Side-chain choices for a minibinder against a bacterial UBC core domain

How does a small protein hold on to a surface where a strand lies beside a helix rich in charged residues? Backbone groups need precisely aligned partners, nonpolar atoms favor shelter from water, and charges are costly to bury. This is the problem posed by our target, a bacterial UBC core domain-containing protein, to a minibinder of 94 residues. All structures here are computed, and every verdict on binding comes from a prediction of the interface, not a measurement.

The target sequence is: MLPAIDEDHLRARAPDSVVSLDGGMICVLIPSFPLPANFTKTNADLLLRLSPGYPDVPPDMWWFEPPVLRADGRPIAATDVHENYLGRTWQRWSRHLAPGQWRSGIDSLESFLALVRKELEMAAKVLAA

The starting binder sequence is: MTKIEKLAEILKKKAPKLLEGAKEELKKKIEEGDLDEYSSISMSDNGILYEIGFVDNKGKLYIEIFAVDEDVNELLDETLTEKEFEELLKEAEK

Backbone model:
Amino acid sequence: MLPAIDEDHLRARAPDSVVSLDGGMICVLIPSFPLPANFTKTNADLLLRLSPGYPDVPPDMWWFEPPVLRADGRPIAATDVHENYLGRTWQRWSRHLAPGQWRSGIDSLESFLALVRKELEMAAKVLAA
Amino acid sequence: MTKIEKLAEILKKKAPKLLEGAKEELKKKIEEGDLDEYSSISMSDNGILYEIGFVDNKGKLYIEIFAVDEDVNELLDETLTEKEFEELLKEAEK
């Protein structure tokens, strides 16, 4: 279902993750995903929803439950949509990769999760604006 | 050099695929005629994360342009009107 490199990564770095099928998508649930400082919570469950064509079709967007919210109450761009998957309601982060950014056979869930972490750090630190 | 011209030069040089993706996203938002859903496009280049976000504020579409380095130091933080972003896209195609 997932490439071996992704299964190995999840086993090593997120051993409590759960891979399932929902609505024709490969769902990767990573419980208690750590959040940087300046959010209301220290962690949230992370959901990735991958096309059956993954890794030739890149991951797109990611989801959190409970919602990831800044401690100072300022809104986070592109997180206002909520969707129901796996019997839960998820905050969607409507972030998209630029065309050609994803390199099939090179990029992986490791590289995608690195993007998620960097986006979280960016969202945590944009306070002066 | 104007703010728009500076941004266009930076993005054309450093993140041309980001502009391509943002142009497609803007076109989709306009065709839907309903801007109640926010989204963003991102890419990385040499450890810098570039992002263009589409934000609704009081029924008007605004475009936020961010860039952060590996330590999350803010390199760009600009907000453009839809018209200003269209000018940026034209400038970047020169």

In the starting model, the binder's first strand pairs with the target backbone at S94, H96 and A98, while its second and third strands face the target helix carrying K118, E119 and M122. Each candidate is made from, and compared with, the working design, meaning the best design so far.

What happens with V72->L, a modest enlargement in a binder loop? The replacement is predicted to be deleterious. Valine rests against target E121, M122 and K125, whereas the leucine candidate cannot be placed reliably on the target. Its different shape may fit this spot less well, though no contacts are available to confirm that. We keep valine.

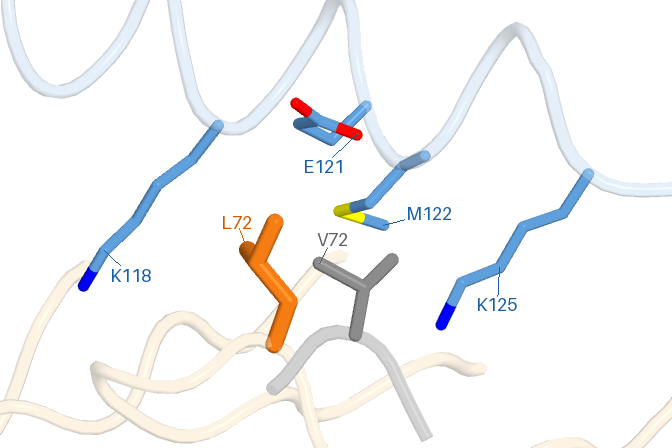
Binder V72->L is shown beside target K118, E121, M122 and K125, with the old side chain gray, the new one orange and target residues blue. Dashes in these pictures mark polar contacts in a single prediction; the text follows the consensus of the predictions, so the two can differ.

How does E20->W/S39->A/S42->R fare, changing the second helix and first strand together? It is predicted to be strongly deleterious and is set aside. Binder E20 touches target P99, S39 makes only glancing contact, and S42 forms backbone hydrogen bonds with target H96 and A98. No dependable complex emerges afterward. A long, charged arginine might disturb the paired strands, but we cannot separate its effect from the others.

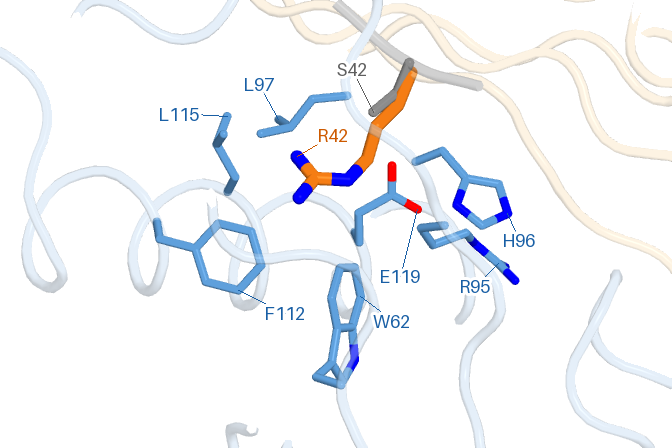
Binder S42->R is shown among target residues including W62, R95, L97, F112 and L115.

Does V68->E, in the third strand, help or hurt? The prediction is strongly deleterious, so valine stays. It lies against target M122, and with glutamate the binder's placement becomes uncertain. A likely reason is that a carboxylate gives up water to approach methionine and receives little in return.

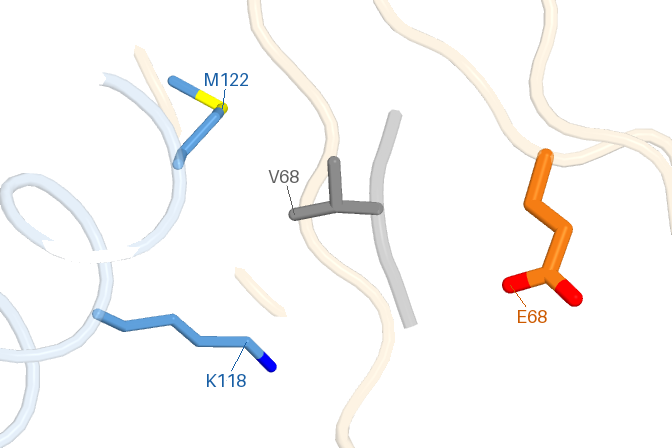
Binder V68->E is overlaid on the working design's pose near target K118 and M122.

What about the opposite kind of exchange, E70->M in a loop? This too is predicted to be strongly deleterious. Binder E70 only grazes target K118, yet the methionine candidate has no trustworthy docked arrangement. So slight a contact does not explain the result, and glutamate remains.

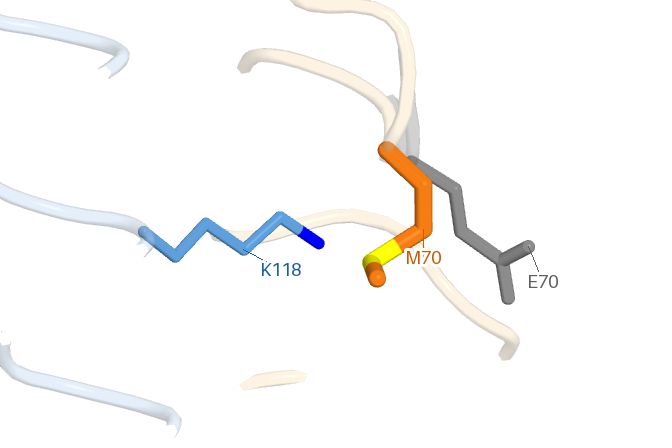
Binder E70->M is laid onto the working design's pose beside target K118.

Suppose that loop receives D69->R/D71->N/V72->F; what follows? The combination is predicted to be strongly deleterious and is dropped. Binder D69 and D71 brush target K118 and K125, respectively, while V72 sits against the helix; afterward, the model cannot settle on a complex. Removing negative charge near lysines could matter, as could the bulk of phenylalanine.

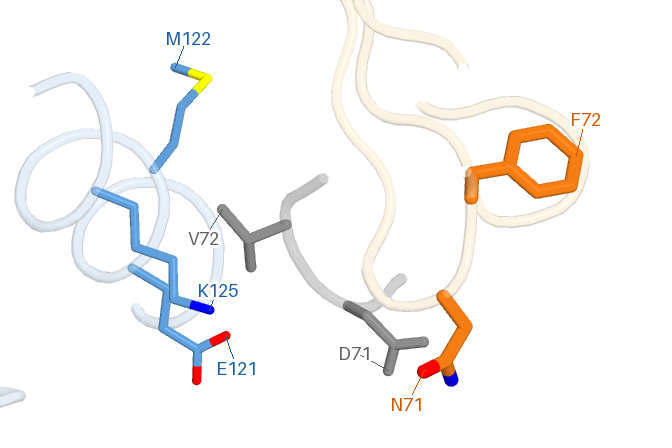
Binder V72->F and D71->N are superimposed on the working design's pose with target E121, M122 and K125.

What would you expect from E24->W/L49->G/V68->E, spanning the second helix and two strands? It is predicted to be strongly deleterious, and we retain none of it. Binder E24 has no consistent partner, but L49 lies against target K118, E119 and M122, and V68 also meets M122. The new interface is unresolved. Glycine removes a packing side chain and may loosen the sheet, although V68->E already fares badly alone and could account for the outcome.

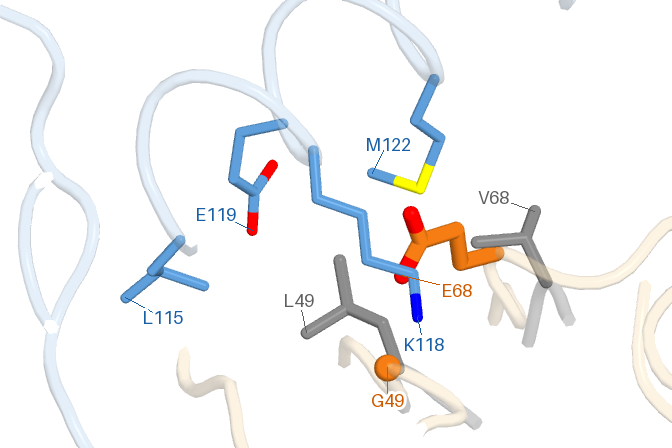
Binder L49->G and V68->E are overlaid on the working design's pose facing target L115, K118, E119 and M122.

And what does L49->Y do by itself in the second strand? Tyrosine is predicted to be strongly deleterious, so leucine stays. Leucine's packing against the target helix gives way to a complex too uncertain to interpret. We can infer that a broad ring with a polar tip suits this space less well than a smaller aliphatic group.

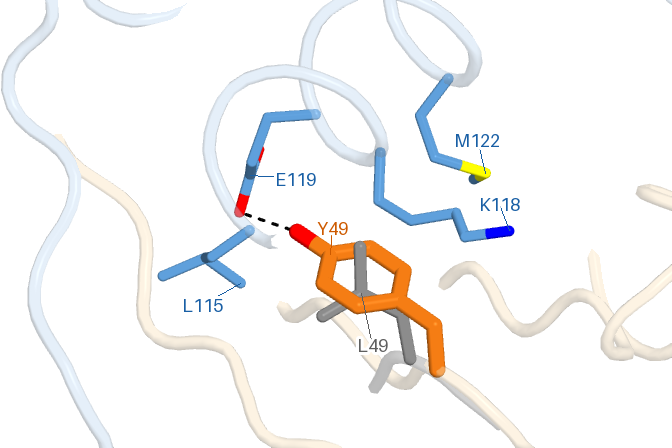
Binder L49->Y appears with target L115, K118, E119 and M122.

Where does M43->K/V72->G/D77->N lead, altering the first strand, a loop and the fourth strand? The set is predicted to be strongly deleterious and is left behind. Binder M43 contacts target A98, V72 contacts the helix, and D77 scarcely reaches target A129. The candidate finds no reliable placement. Losing nonpolar packing at binder positions 43 and 72 is a plausible cause, but neither replacement is isolated.

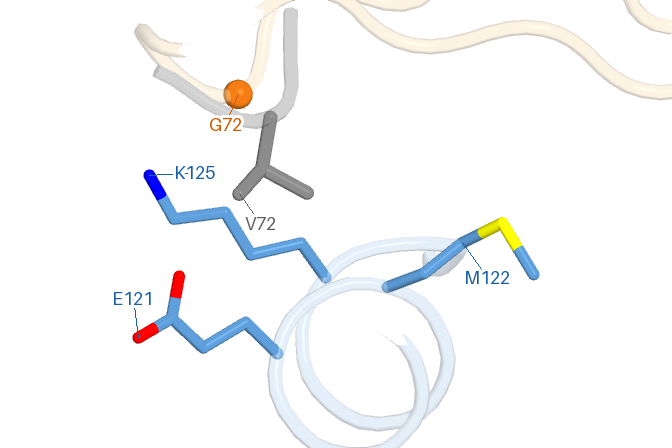
Binder V72->G is laid onto the working design's pose near target E121, M122 and K125.

How does the first strand respond to S42->F? The replacement is predicted to be strongly beneficial. Serine offers backbone hydrogen bonds to target H96 and A98; phenylalanine keeps these and also nestles against target W62, R95, H96, L97, L115 and E119. Elsewhere, binder E74 gains contact with target V126. Tryptophan, leucines and the carbon stems of charged residues can form a greasy pocket, which the ring appears to fill as serine cannot. One residue thus supplies both strand pairing and side-chain burial. This candidate becomes the working design.

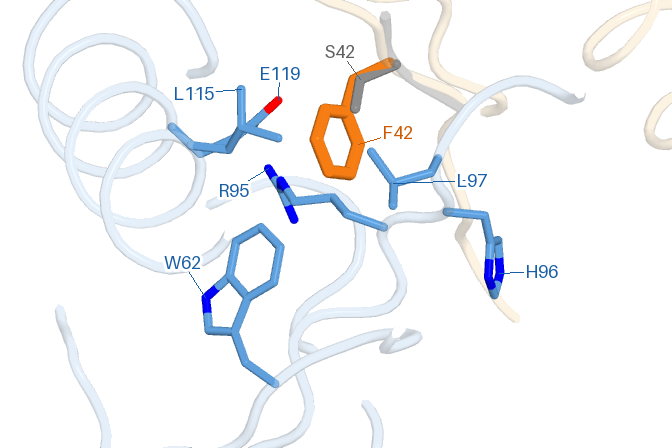
Binder S42->F is shown with target W62, R95, H96, L97, L115 and E119.

With F42 in place, what comes of the loop replacement N73->L? It is predicted to be deleterious, and asparagine stays. Binder N73 lightly touches target K125, while leucine finds no lasting partner. Binder F42 also loses contact with target E119, and binder E74 with target V126. The loop may shift while gaining nothing from its added nonpolar surface.

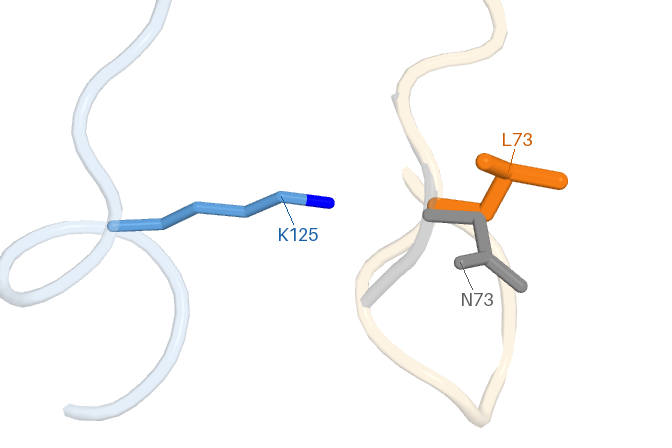
Binder N73->L appears beside target K125.

What is the effect of E51->Q, which removes a charge from the second strand? It is predicted to be neutral. Glutamate forms a salt bridge with target R95 but also sits near the like charge of target E119. Glutamine gives up both interactions and still touches target M122. The lost attraction and relieved repulsion may roughly cancel, and the working design keeps E51.

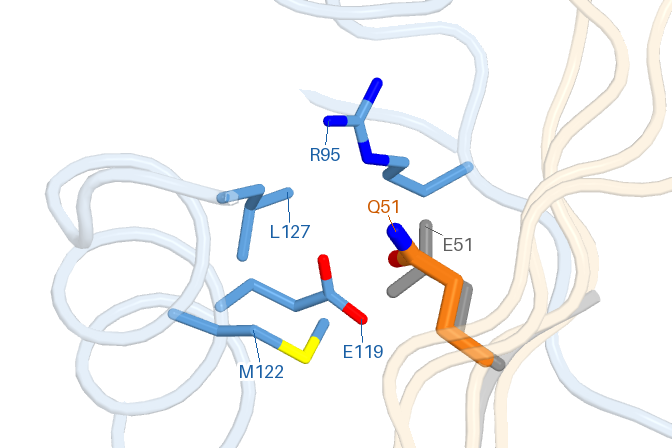
Binder E51->Q is shown near target R95, E119, M122 and L127.

How about D36->N/I41->Q/V72->Y, in the first strand and two loops? Together they are predicted to be strongly deleterious and are not kept. Binder position 36 loses a faint contact with target D80, while Y72 retains valine's contacts and adds target K118. Binder I41 originally leans on target H96 and A98; Q41 instead takes up the backbone bonds to them that position 42 makes in the working design, and touches target E119. This suggests that the strand slips by one residue. Contacts from binder E20, E37 and M43 to target P99, V81 and A98, respectively, also disappear, though we cannot blame one replacement alone.

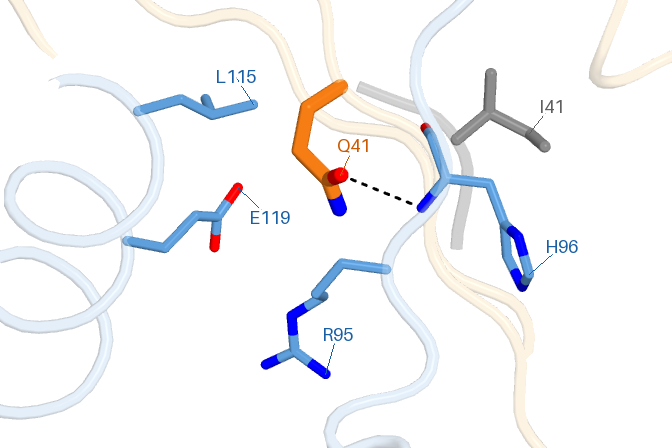
Binder I41->Q is shown with target R95, H96, L115 and E119, the old binder being laid onto the new pose.

What do you anticipate for Y38->D/S40->V/F42->L, in the first strand and the loop before it? This set is predicted to be strongly beneficial. Binder D38 keeps tyrosine's contact with target A78 but not with D80. Binder V40 preserves the backbone bonds to target S94 and H96 and adds packing against R95. Binder L42 still meets target W62, R95, L97 and L115 and keeps its backbone bonds, although the ring's packing against H96 and E119 is gone.

Elsewhere, binder E51 trades its salt bridge with target R95 for packing against E119, and binder M43 loses contact with target Q101. Valine's preference for strands may steady the pairing, and leucine may fit the pocket more comfortably, but the credit belongs to the group. All three replacements enter the working design.

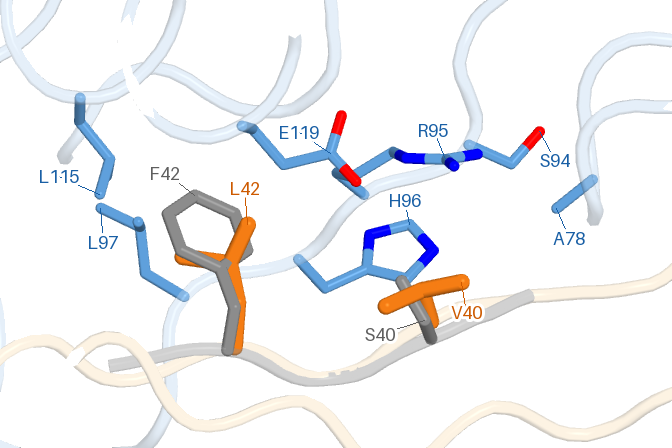
Binder F42->L and S40->V appear among target residues including S94, R95, H96, L97 and L115.

In this setting, what does shortening the second-strand acid with E51->D achieve? The change is predicted to be neutral. Aspartate still touches target M122 and stays near the charge of target E119, but no longer packs against it; binder L42 picks up that contact. The chemistry seems little altered, and E51 remains.

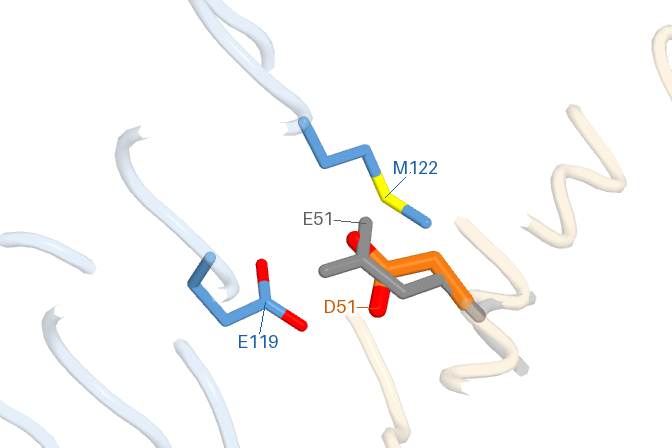
Binder E51->D is shown beside target E119 and M122.

How does L18->M/I41->V/L42->K turn out, in the second helix and first strand? It is predicted to be strongly deleterious and is discarded. Binder L18 hardly reaches target A98, I41 rests on target H96 and A98, and L42 occupies the pocket. No credible arrangement remains after the replacements. Burying lysine's charge among tryptophan and leucines is the natural suspect, though the two milder changes may contribute.

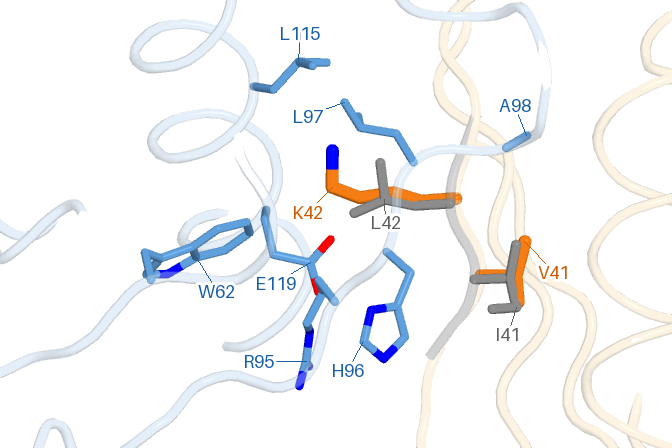
Binder L42->K and I41->V appear with target residues including W62, H96, L97, A98 and L115.

What if the second strand carries a short amide, through E51->N? The predicted effect is neutral, so E51 is retained. Asparagine turns the like-charge encounter with target E119 into a hydrogen bond and keeps contact with target M122, while binder V72 loses its backbone hydrogen bond to target K125. Taken with glutamine and aspartate, this suggests that the position accepts several polar side chains about equally.

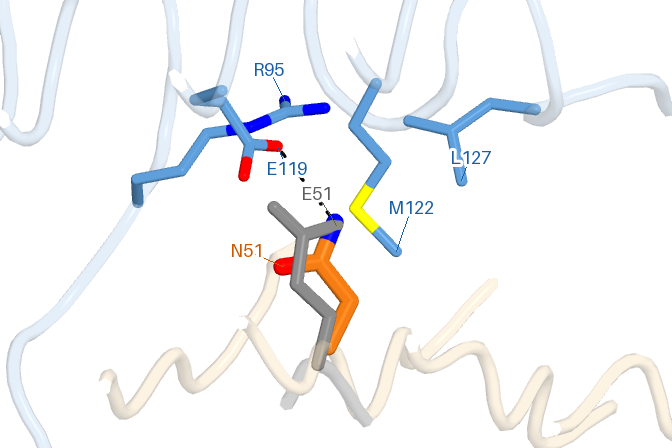
Binder E51->N is shown near target R95, E119, M122 and L127.

What results from D38->G/I41->Q/M43->E, in and just before the first strand? The candidate is predicted to be strongly deleterious and is not adopted. Binder G38 only skims target A78, where aspartate packs. Binder Q41 again assumes the backbone bonds to target H96 and A98, now lying against R95 and L115, while binder L42 loses target W62 and L97. Binder E43 exchanges methionine's contact with target A98 for a backbone bond to Q101 and a salt bridge with K118. These gains apparently cannot offset a slipped strand that draws leucine from its pocket. Both candidates containing I41->Q show this shifted pairing, although neither tests it alone.

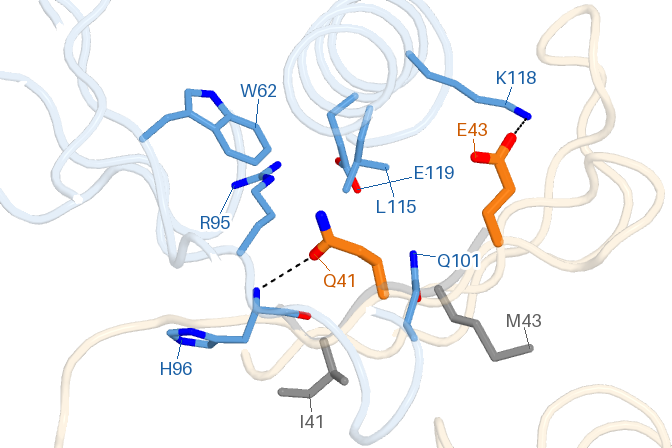
Binder I41->Q and M43->E appear among target residues including R95, H96, Q101, L115 and K118.

The best design overall carries Y38->D/S40->V/S42->L relative to the start. It is predicted to bind far better, and its interface is modelled with confidence.

Its sequence is: MTKIEKLAEILKKKAPKLLEGAKEELKKKIEEGDLDEDSVILMSDNGILYEIGFVDNKGKLYIEIFAVDEDVNELLDETLTEKEFEELLKEAEK

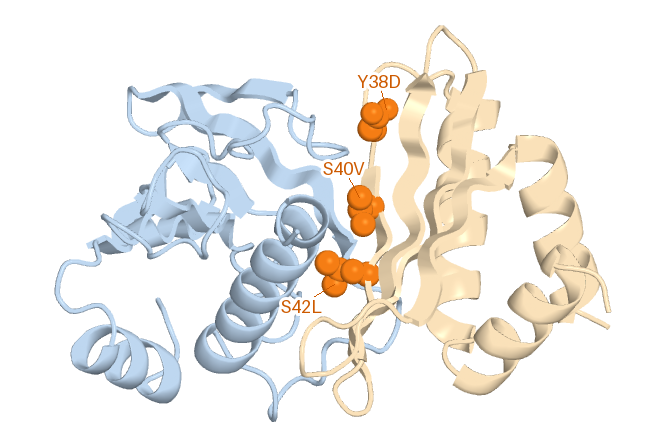
The whole final complex shows the target in pale blue and the binder in pale orange, with side chains that differ from the start as orange spheres.

So what does this target want from a binder? The predictions favor a first strand whose positions 40 and 42 pair with the backbone of target S94, H96 and A98. Binder position 42 should offer a substantial hydrophobic side chain to target W62, L97 and L115: phenylalanine is favored over serine on its own, and leucine is favored in company with V40 and D38. Keeping I41 and M43 on either side appears to suit that alignment.

Against the target helix around M122, the predictions favor retaining the binder's aliphatic L49, V68 and V72, along with the neighboring polar, acidic loop, while position 51 can carry either an acid or an amide. They disfavor tyrosine at binder position 49, glutamate at 68, methionine at 70 and leucine at 72 or 73. On the less direct evidence of combined replacements, they also argue against a positive charge at 42 and glutamine at 41.